Scientist: A glutamate sits between two glycines in a loop of our target, the DUF3892 domain-containing protein from Eubacteriales. We start from an antibody Fv, numbered sequentially along each chain.

Target: MDIREVKVNAAGEVTDVMINGNTYSMEKAVQFAKSGIIEGAKISARENGEHYISHLGDMELTQLPKFV

Starting Fv: VH: EVQLVESGGGLVQPGGSLRLSCAASGFTISSYRIHWVRQAPGKGLEWVASINPSGSYTYYADSVKGRFTISADTSKNTAYLQMNSLRAEDTAVYYCARDEFDEEYYDAQIAYWGQGTLVTVSS VL: DIQMTQSPSSLSASVGDRVTITCRASQSDLGTFAWYQQKPGKAPKLLIYSTDNLQSGVPSRFSGSRSGTDFTLTISSLQPEDFATYYCQQRLQQTITFGQGTKVEIK

A model of the two together, with the target as the first chain:
């Protein structure tokens, strides 16, 4: 599964991702990443302990094209 | 019927090479993640390698990195494990296995296994 | 580095006994967790995935649970066909690790 585009909030944090034309919340995307099906995905923790995908390999997720 | 059949095991000397095959039937190999998992005689399971559905990403256990290469040939519906610089500790039954993805729980799990092929590395 | 400690390494039990097998996983929040059964000369069989979800066709006497970093497989009433070796397995993104196994033998 490949993340192609992201949606960001006013703080610049990724809230949603697009995979194969479907939109998923960051929470669901993290579940996919835990199973290893999102290639290169790196899971990090926010200060409040919430997990999120920070990178695809060396690329920060925020560098991907944005959708509305 | 989903089926995985391993072949190519045998006796090989230390430092030698061997190529294992995993023939898939009942599914298209390029649609699923494939794994190799080995089990030394009387020992537990050890993950060896994985390849993603497109074949563009491969993953290896540290114990085999640089020596083993996983690959797939979609035209033959077959995955392979090329094993080079073999050592006595590589002696094991080698299983080919396929992931199943559960959309309800968003979890991938190894649900289909072959019957294994024995590799013996001995002088 | 992923470390899983499976215990016990073996146990003896009678038909009808409650059996409990435990794995400790050091990075349990970053991955997924499963249990496998293996009989001599056979390939492993998936029993439990996502910690506590029963694979299709697996009897309801098998259950999985988690407490912190400890994952438990329970067989509520051991049957003759349950004498086998059991493995826990963790998947941390692209890395897969198995426990060392627990052999369940007839007393």
């Amino acid at each position: 599964m490949d993340i192609r585009e992201v949606k960001v909030n006013a703080a610049g944090e990724v809230t949603d991702v697009m995979i194969n034309g479907n939109t998923y919340s960051m929470e669901k995307a993290v579940q996919f990443a835990k199973s290893g099906i999102i290639e290169g995905a790196k899971i990090s923790a926010r200060e409040n302990g919430e997990h999120y995908i920070s990178h695809l390999g060396d690329m920060e997720l925020t560098q991907l094209p944005k959708f509305v | 019927e989903v089926q995985l059949v391993e072949s190519g095991g045998g006796l090989v000397q230390p430092g030698g090479s061997l190529r294992l095959s995993c023939a898939a039937s009942g599914f298209t190999i390029s649609s699923y993640r494939i794994h190799w998992v080995r089990q030394a005689p009387g020992k537990g399971l050890e993950w060896v390698a994985s390849i993603n559905p497109s074949g563009s990403y491969t993953y290896y256990a540290d114990s085999v990195k640089g020596r083993f290469t996983i690959s797939a040939d979609t035209s033959k519906n077959t995955a392979y494990l090329q094993m080079n610089s073999l050592r006595a500790e590589d002696t094991a039954v080698y299983y080919c296995a396929r992931d199943e993805f559960d959309e309800e729980y968003y979890d991938a799990q190894i649900a289909y296994w072959g019957q294994g092929t024995l590799v013996t590395v001995s002088s | 580095d992923i470390q899983m400690t499976q215990s016990p390494s073996s146990l003896s039990a009678s038909v009808g006994d409650r059996v409990t097998i435990t794995c400790r996983a050091s990075q349990s929040d970053l991955g997924t967790f499963a249990w496998y059964q293996q009989k001599p000369g056979k390939a492993p069989k998936l029993l439990i995935y996502s910690t506590d979800n029963l694979q299709s066709g697996v009897p309801s006497r098998f259950s999985g649970s988690r407490s912190g970093t400890d994952f438990t497989l329970t067989i509520s009433s051991l049957q003759p066909e349950d004498f086998a070796t059991y493995y826990c397995q963790q998947r941390l993104q692209q890395t897969i690790t198995f426990g060392q196994g627990t052999k369940v033998e007839i007393k």

Colleague: That is E39, and its loop follows a helix carrying Q31, F32, K34 and S35. All structures and binding effects here are computed, with none measured.

Scientist: What happens with T to E at position 32 and Q to T at position 94, both in VL?

Colleague: The modelled interaction gets weaker. VL T32 lies against target K34 and S35, and VL Q94 hydrogen-bonds to the target's I38 backbone. The variant has no reliable placement. Threonine may be too short to replace that glutamine, but either mutation could be responsible.

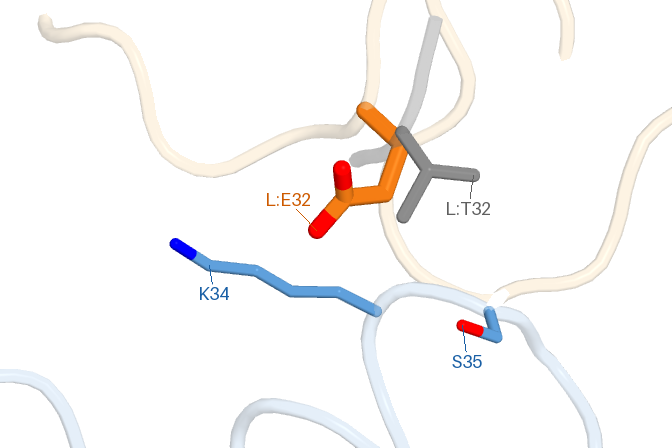
VL T to E at position 32 near target K34 and S35, with the old side chain gray, the new one orange and target residues blue. Dashes in these pictures mark polar contacts in a single prediction; the description keeps to bonds found in a majority of the models.

Scientist: And that same pair with Y to F at position 106 in VH?

Colleague: It also underperforms the template in silico. VH Y106 rests against target K28 and F32, and its backbone bonds to S35. Phenylalanine keeps the ring, but the pose is uncertain and the VL pair obscures what losing the hydroxyl does.

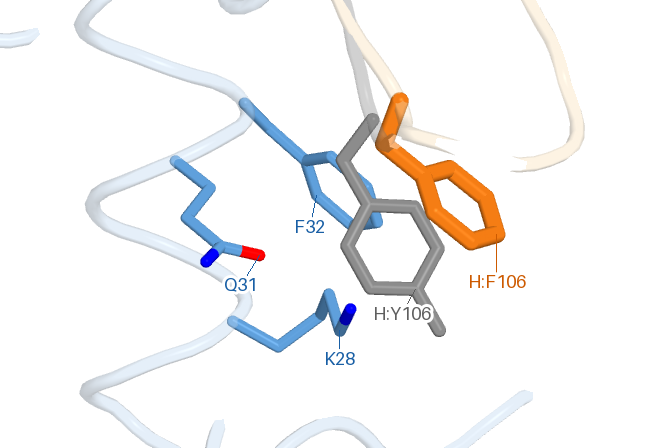
VH Y to F at position 106, with target K28, Q31 and F32.

Scientist: What about Y to K at positions 57 and 59 in VH?

Colleague: That is predicted to weaken binding. Both CDR-H2 tyrosines touch target E39, and Y59 hydrogen-bonds to it. The lysines yield no dependable pose, which suggests that opposite charge cannot replace the rings' fit.

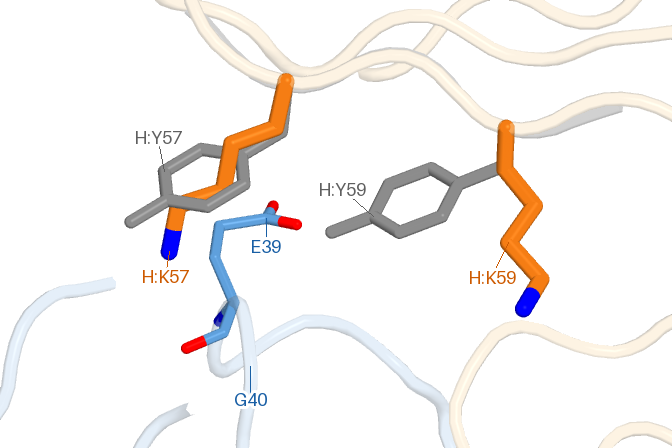
VH Y to K at positions 57 and 59, overlaid on the template's pose near target E39 and G40.

Scientist: Suppose VH takes Y to R at position 59, and VL takes D to N at position 29?

Colleague: The calculation disfavors it. Arginine replaces a tyrosine bonded to target E39, while asparagine removes a charge beside target H51. The new contacts cannot be trusted, so neither mutation can be singled out. The starting design remains the template.

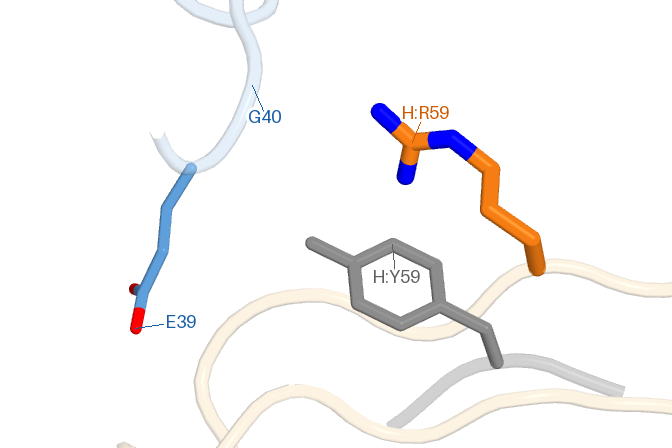
VH Y to R at position 59, with target E39 and G40.

Scientist: How about Y to L at position 105 and D to L at position 107 in VH, with D to E at position 29 in VL?

Colleague: This is expected to be a stronger binder and becomes the template. In CDR-H3, Y105 has no lasting contact and D107 only grazes target S35; both leucines now brush target Q31. VL E29 keeps the backbone bond to target K34 but loses contact with H51. VH Y106 gains a backbone bond with target F32, and VL Q94 settles against G36. CDR-H3 may sit better along the helix, though no single mutation can take the credit.

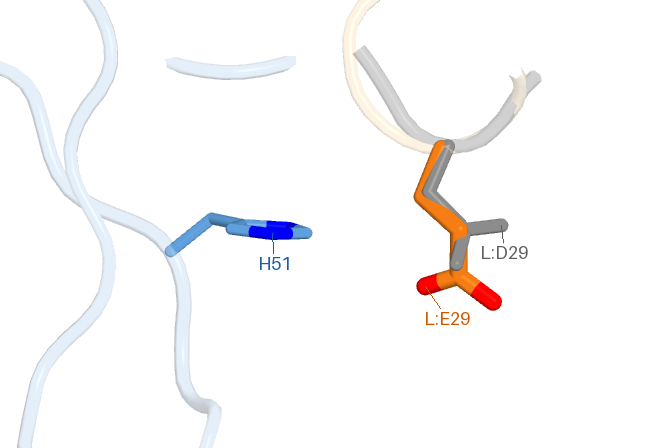
VL D to E at position 29, with target H51.

Scientist: What of Y to R at position 106 in VH, plus G to Y at position 31 in VL?

Colleague: The modelled interaction gets much weaker, with no convincing pose. VH loses the ring lying against target K28 and F32 and puts a positive charge near that lysine. VL G31 only skims target K34, where tyrosine might crowd the loop.

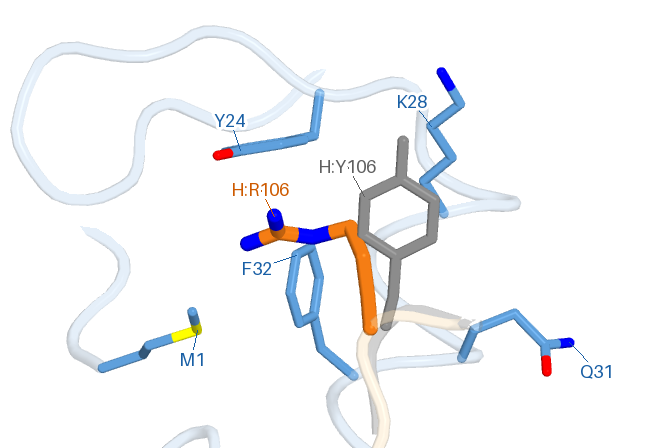
VH Y to R at position 106, overlaid on the template's pose near target Y24, K28, Q31 and F32.

Scientist: And Q to H at position 109 in VH, with L to E at position 92 in VL?

Colleague: The pair outperforms in silico, and both mutations join the template. Their own contacts explain little: VH 109 stays off the target, and VL 92 just grazes K34 before and after, although glutamate complements that charge. Elsewhere, VH L105 gains a backbone bond to target Q31, VH L107 leans on Q31, and VH A108 meets I37. In exchange, VL E29 loses its bond to target K34, VL T32 loosens from K34, and VL Q94 releases the I38 backbone.

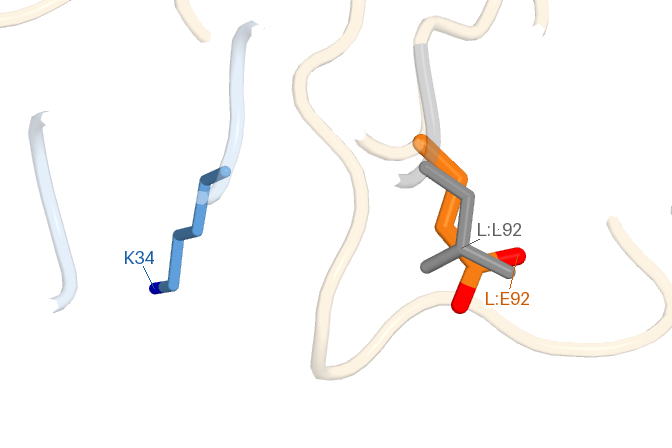
VL L to E at position 92, with target K34.

Scientist: What do N to K at position 52 and Y to H at position 57 do in VH?

Colleague: They are predicted to weaken binding greatly. In the template, both residues touch target E39, and N52 hydrogen-bonds to it. The variant cannot be placed reliably; perhaps the long lysine or the smaller ring spoils a close fit.

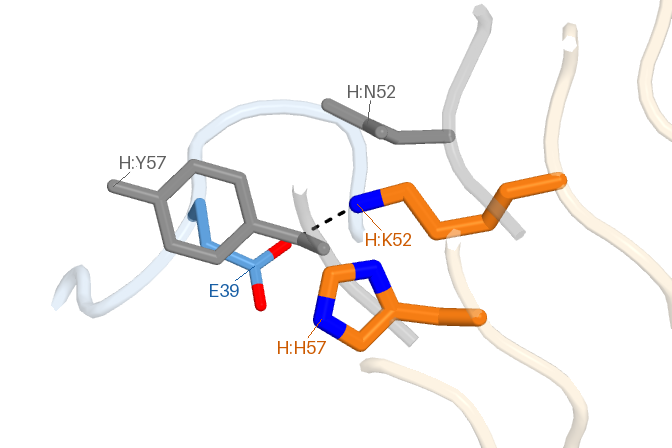
VH N to K at position 52 and Y to H at position 57, with target E39.

Scientist: What about Q to P at position 94 in VL, alone?

Colleague: It is strongly disfavored by the calculation. VL Q94 now rests on target G36 and hydrogen-bonds to its backbone. Proline cannot donate a hydrogen bond and constrains CDR-L3, which may explain why no clear pose emerges.

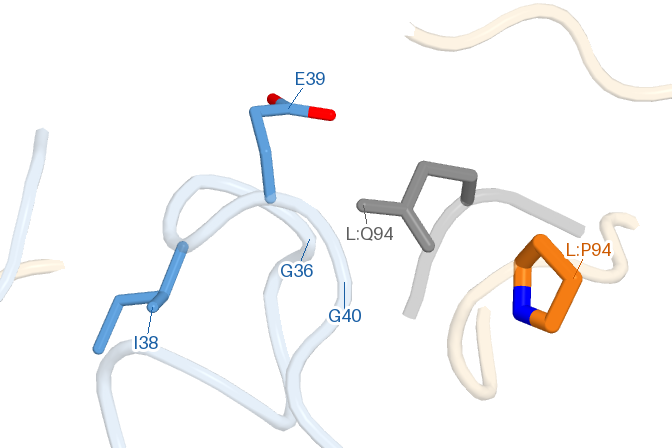
VL Q to P at position 94, with target G36, I38, E39 and G40.

Scientist: And A to I at position 108 in VH, with Q to D at position 93 in VL?

Colleague: Expect a much weaker binder, with an unresolved pose. VH A108 fits against target I37 and bonds to S35 through its backbone, so isoleucine may be too bulky. VL Q93 pairs its backbone with target K34 and G36 and also bonds to the A41 backbone. Aspartate is shorter and lacks the amide donor.

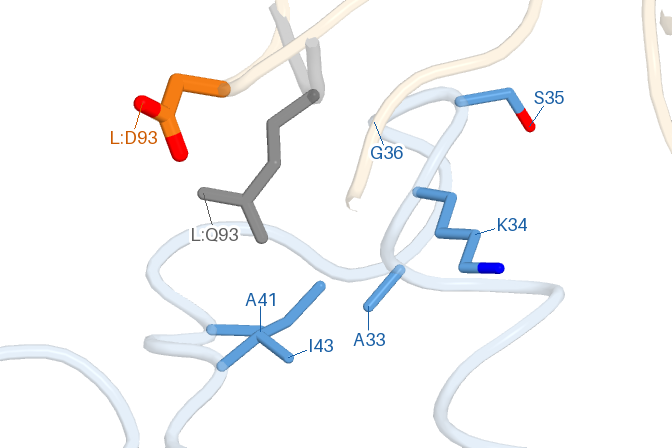
VL Q to D at position 93, overlaid on the template's pose near target K34, G36, A41 and I43.

Scientist: How does L to T at position 107 in VH fare, with L to Y at position 30 and G to A at position 31 in VL?

Colleague: It underperforms badly in silico. VH L107 covers target Q31, VL L30 nestles against target I43 and H51, and VL G31 makes no steady contact. Threonine may offer too little surface or tyrosine too much, but the placement is too uncertain to tell.

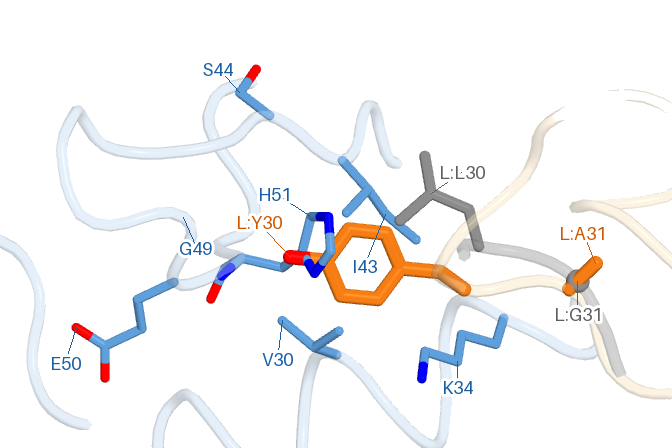
VL L to Y at position 30 and G to A at position 31, overlaid on the template's pose near target K34, I43 and H51.

Scientist: Consider A to Y at position 108 in VH, with T to D at position 32 and Q to H at position 93 in VL.

Colleague: The modelled interaction becomes far weaker, and no trustworthy pose remains. Again a bulky residue replaces the alanine beside target I37, and the glutamine that reaches target A41 is lost. An acid at VL 32, beside target K34, does not rescue the combination.

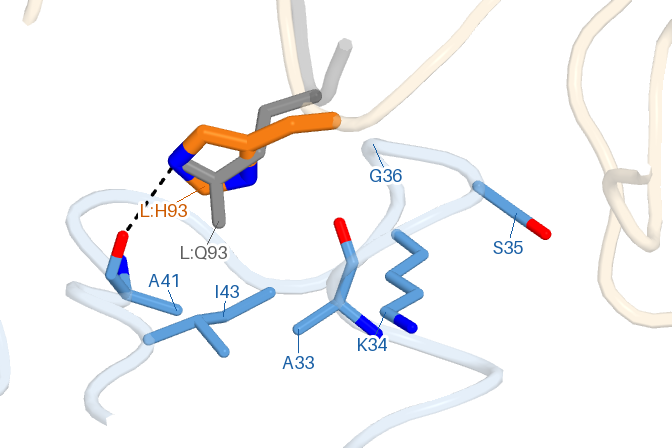
VL Q to H at position 93, with target K34, G36, A41 and I43.

Scientist: What about R to K at position 33, F to I at position 101 and L to P at position 105, all in VH?

Colleague: The calculation heavily disfavors them and finds no firm pose. VH R33 forms a salt bridge with target E39 while bonding to the G36 backbone, a double role lysine may struggle to fill. Isoleucine removes the ring against target F32 and I37, and proline could disturb the backbone bond to Q31.

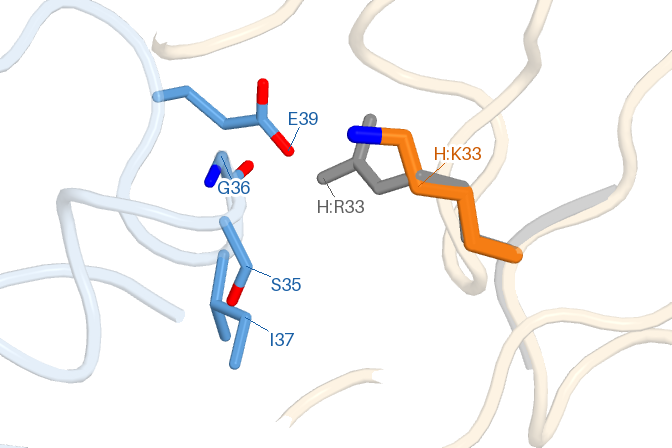
VH R to K at position 33, overlaid on the template's pose near target G36, I37 and E39.

Scientist: And T to V at position 32 in VL, by itself?

Colleague: That is predicted to strengthen binding, so it enters the template. Threonine only grazes target K34, whereas valine rests against it. Swapping a hydroxyl for a methyl plausibly suits the lysine's hydrocarbon stem.

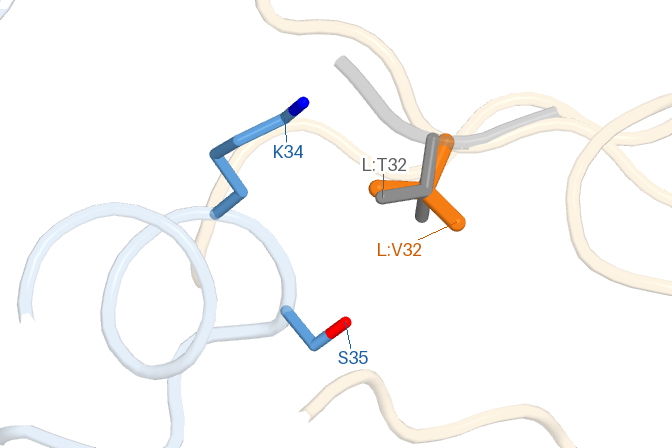
VL T to V at position 32, with target K34 and S35.

Scientist: What about L to D at position 107 in VH, with V to T at position 32 and E to Q at position 92 in VL?

Colleague: This is expected to be a far weaker binder. VH D107 gives up leucine's contact with target Q31 and just brushes S35. VL T32 touches target K34 and S35, and VL Q92 still grazes K34. VL E29 and Q94 regain their bonds to target K34 and I38, respectively. But VH N52 loses its bond to target E39, VH Y59 its close fit there, and VH F101 its contact with F32. The VH losses seem to outweigh the VL gains.

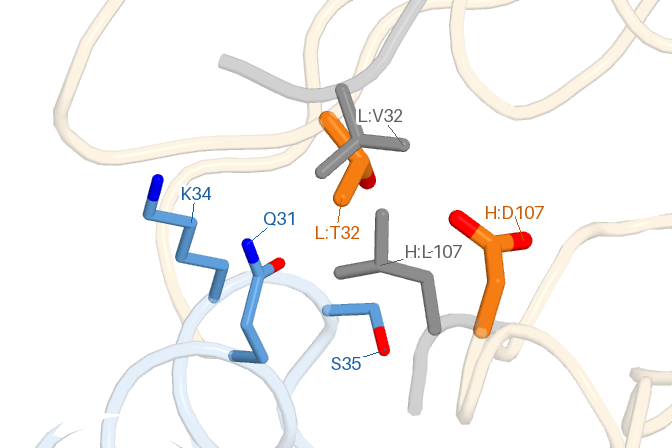
VL V to T at position 32 and VH L to D at position 107, with target Q31, K34 and S35.

Scientist: Which design is best overall?

Colleague: The template carrying VH L105, L107 and H109 with VL E29, V32 and E92. It far outperforms the start in silico, with moderate confidence in its interface.

Final Fv: VH: EVQLVESGGGLVQPGGSLRLSCAASGFTISSYRIHWVRQAPGKGLEWVASINPSGSYTYYADSVKGRFTISADTSKNTAYLQMNSLRAEDTAVYYCARDEFDEELYLAHIAYWGQGTLVTVSS VL: DIQMTQSPSSLSASVGDRVTITCRASQSELGVFAWYQQKPGKAPKLLIYSTDNLQSGVPSRFSGSRSGTDFTLTISSLQPEDFATYYCQQREQQTITFGQGTKVEIK

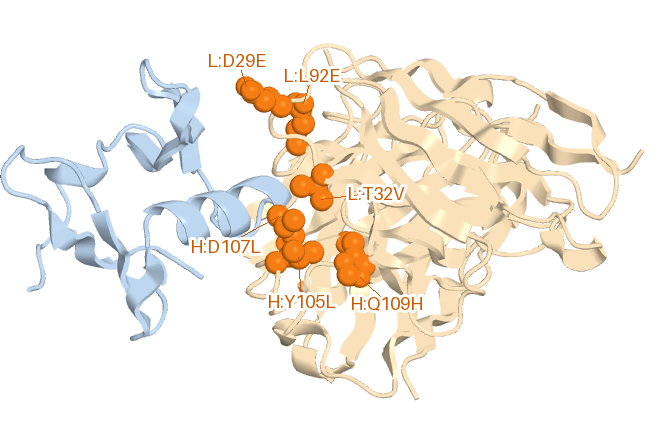
The final complex, with the target pale blue, the binder pale orange and side chains differing from the start as orange spheres.

Scientist: So what does this target want from a binder?

Colleague: The predictions favor surrounding target E39 with VH R33, N52, Y57 and Y59, combining a salt bridge with neutral hydrogen bonds and rings. Along the helix and I37, they favor aromatics at VH 101 and 106, leucines at VH 105 and 107, and a small residue at VH 108. In VL, they favor leucine at 30 against target I43 and H51, valine at 32 against K34, and R91, Q93 and Q94 bonding to the target's backbone.

They disfavor proline at VL 94. With less certainty, since those mutations come in groups, they also disfavor extra positive charges around target E39, bulk at VH 108, small polar residues at VH 107 and acids at VL 32.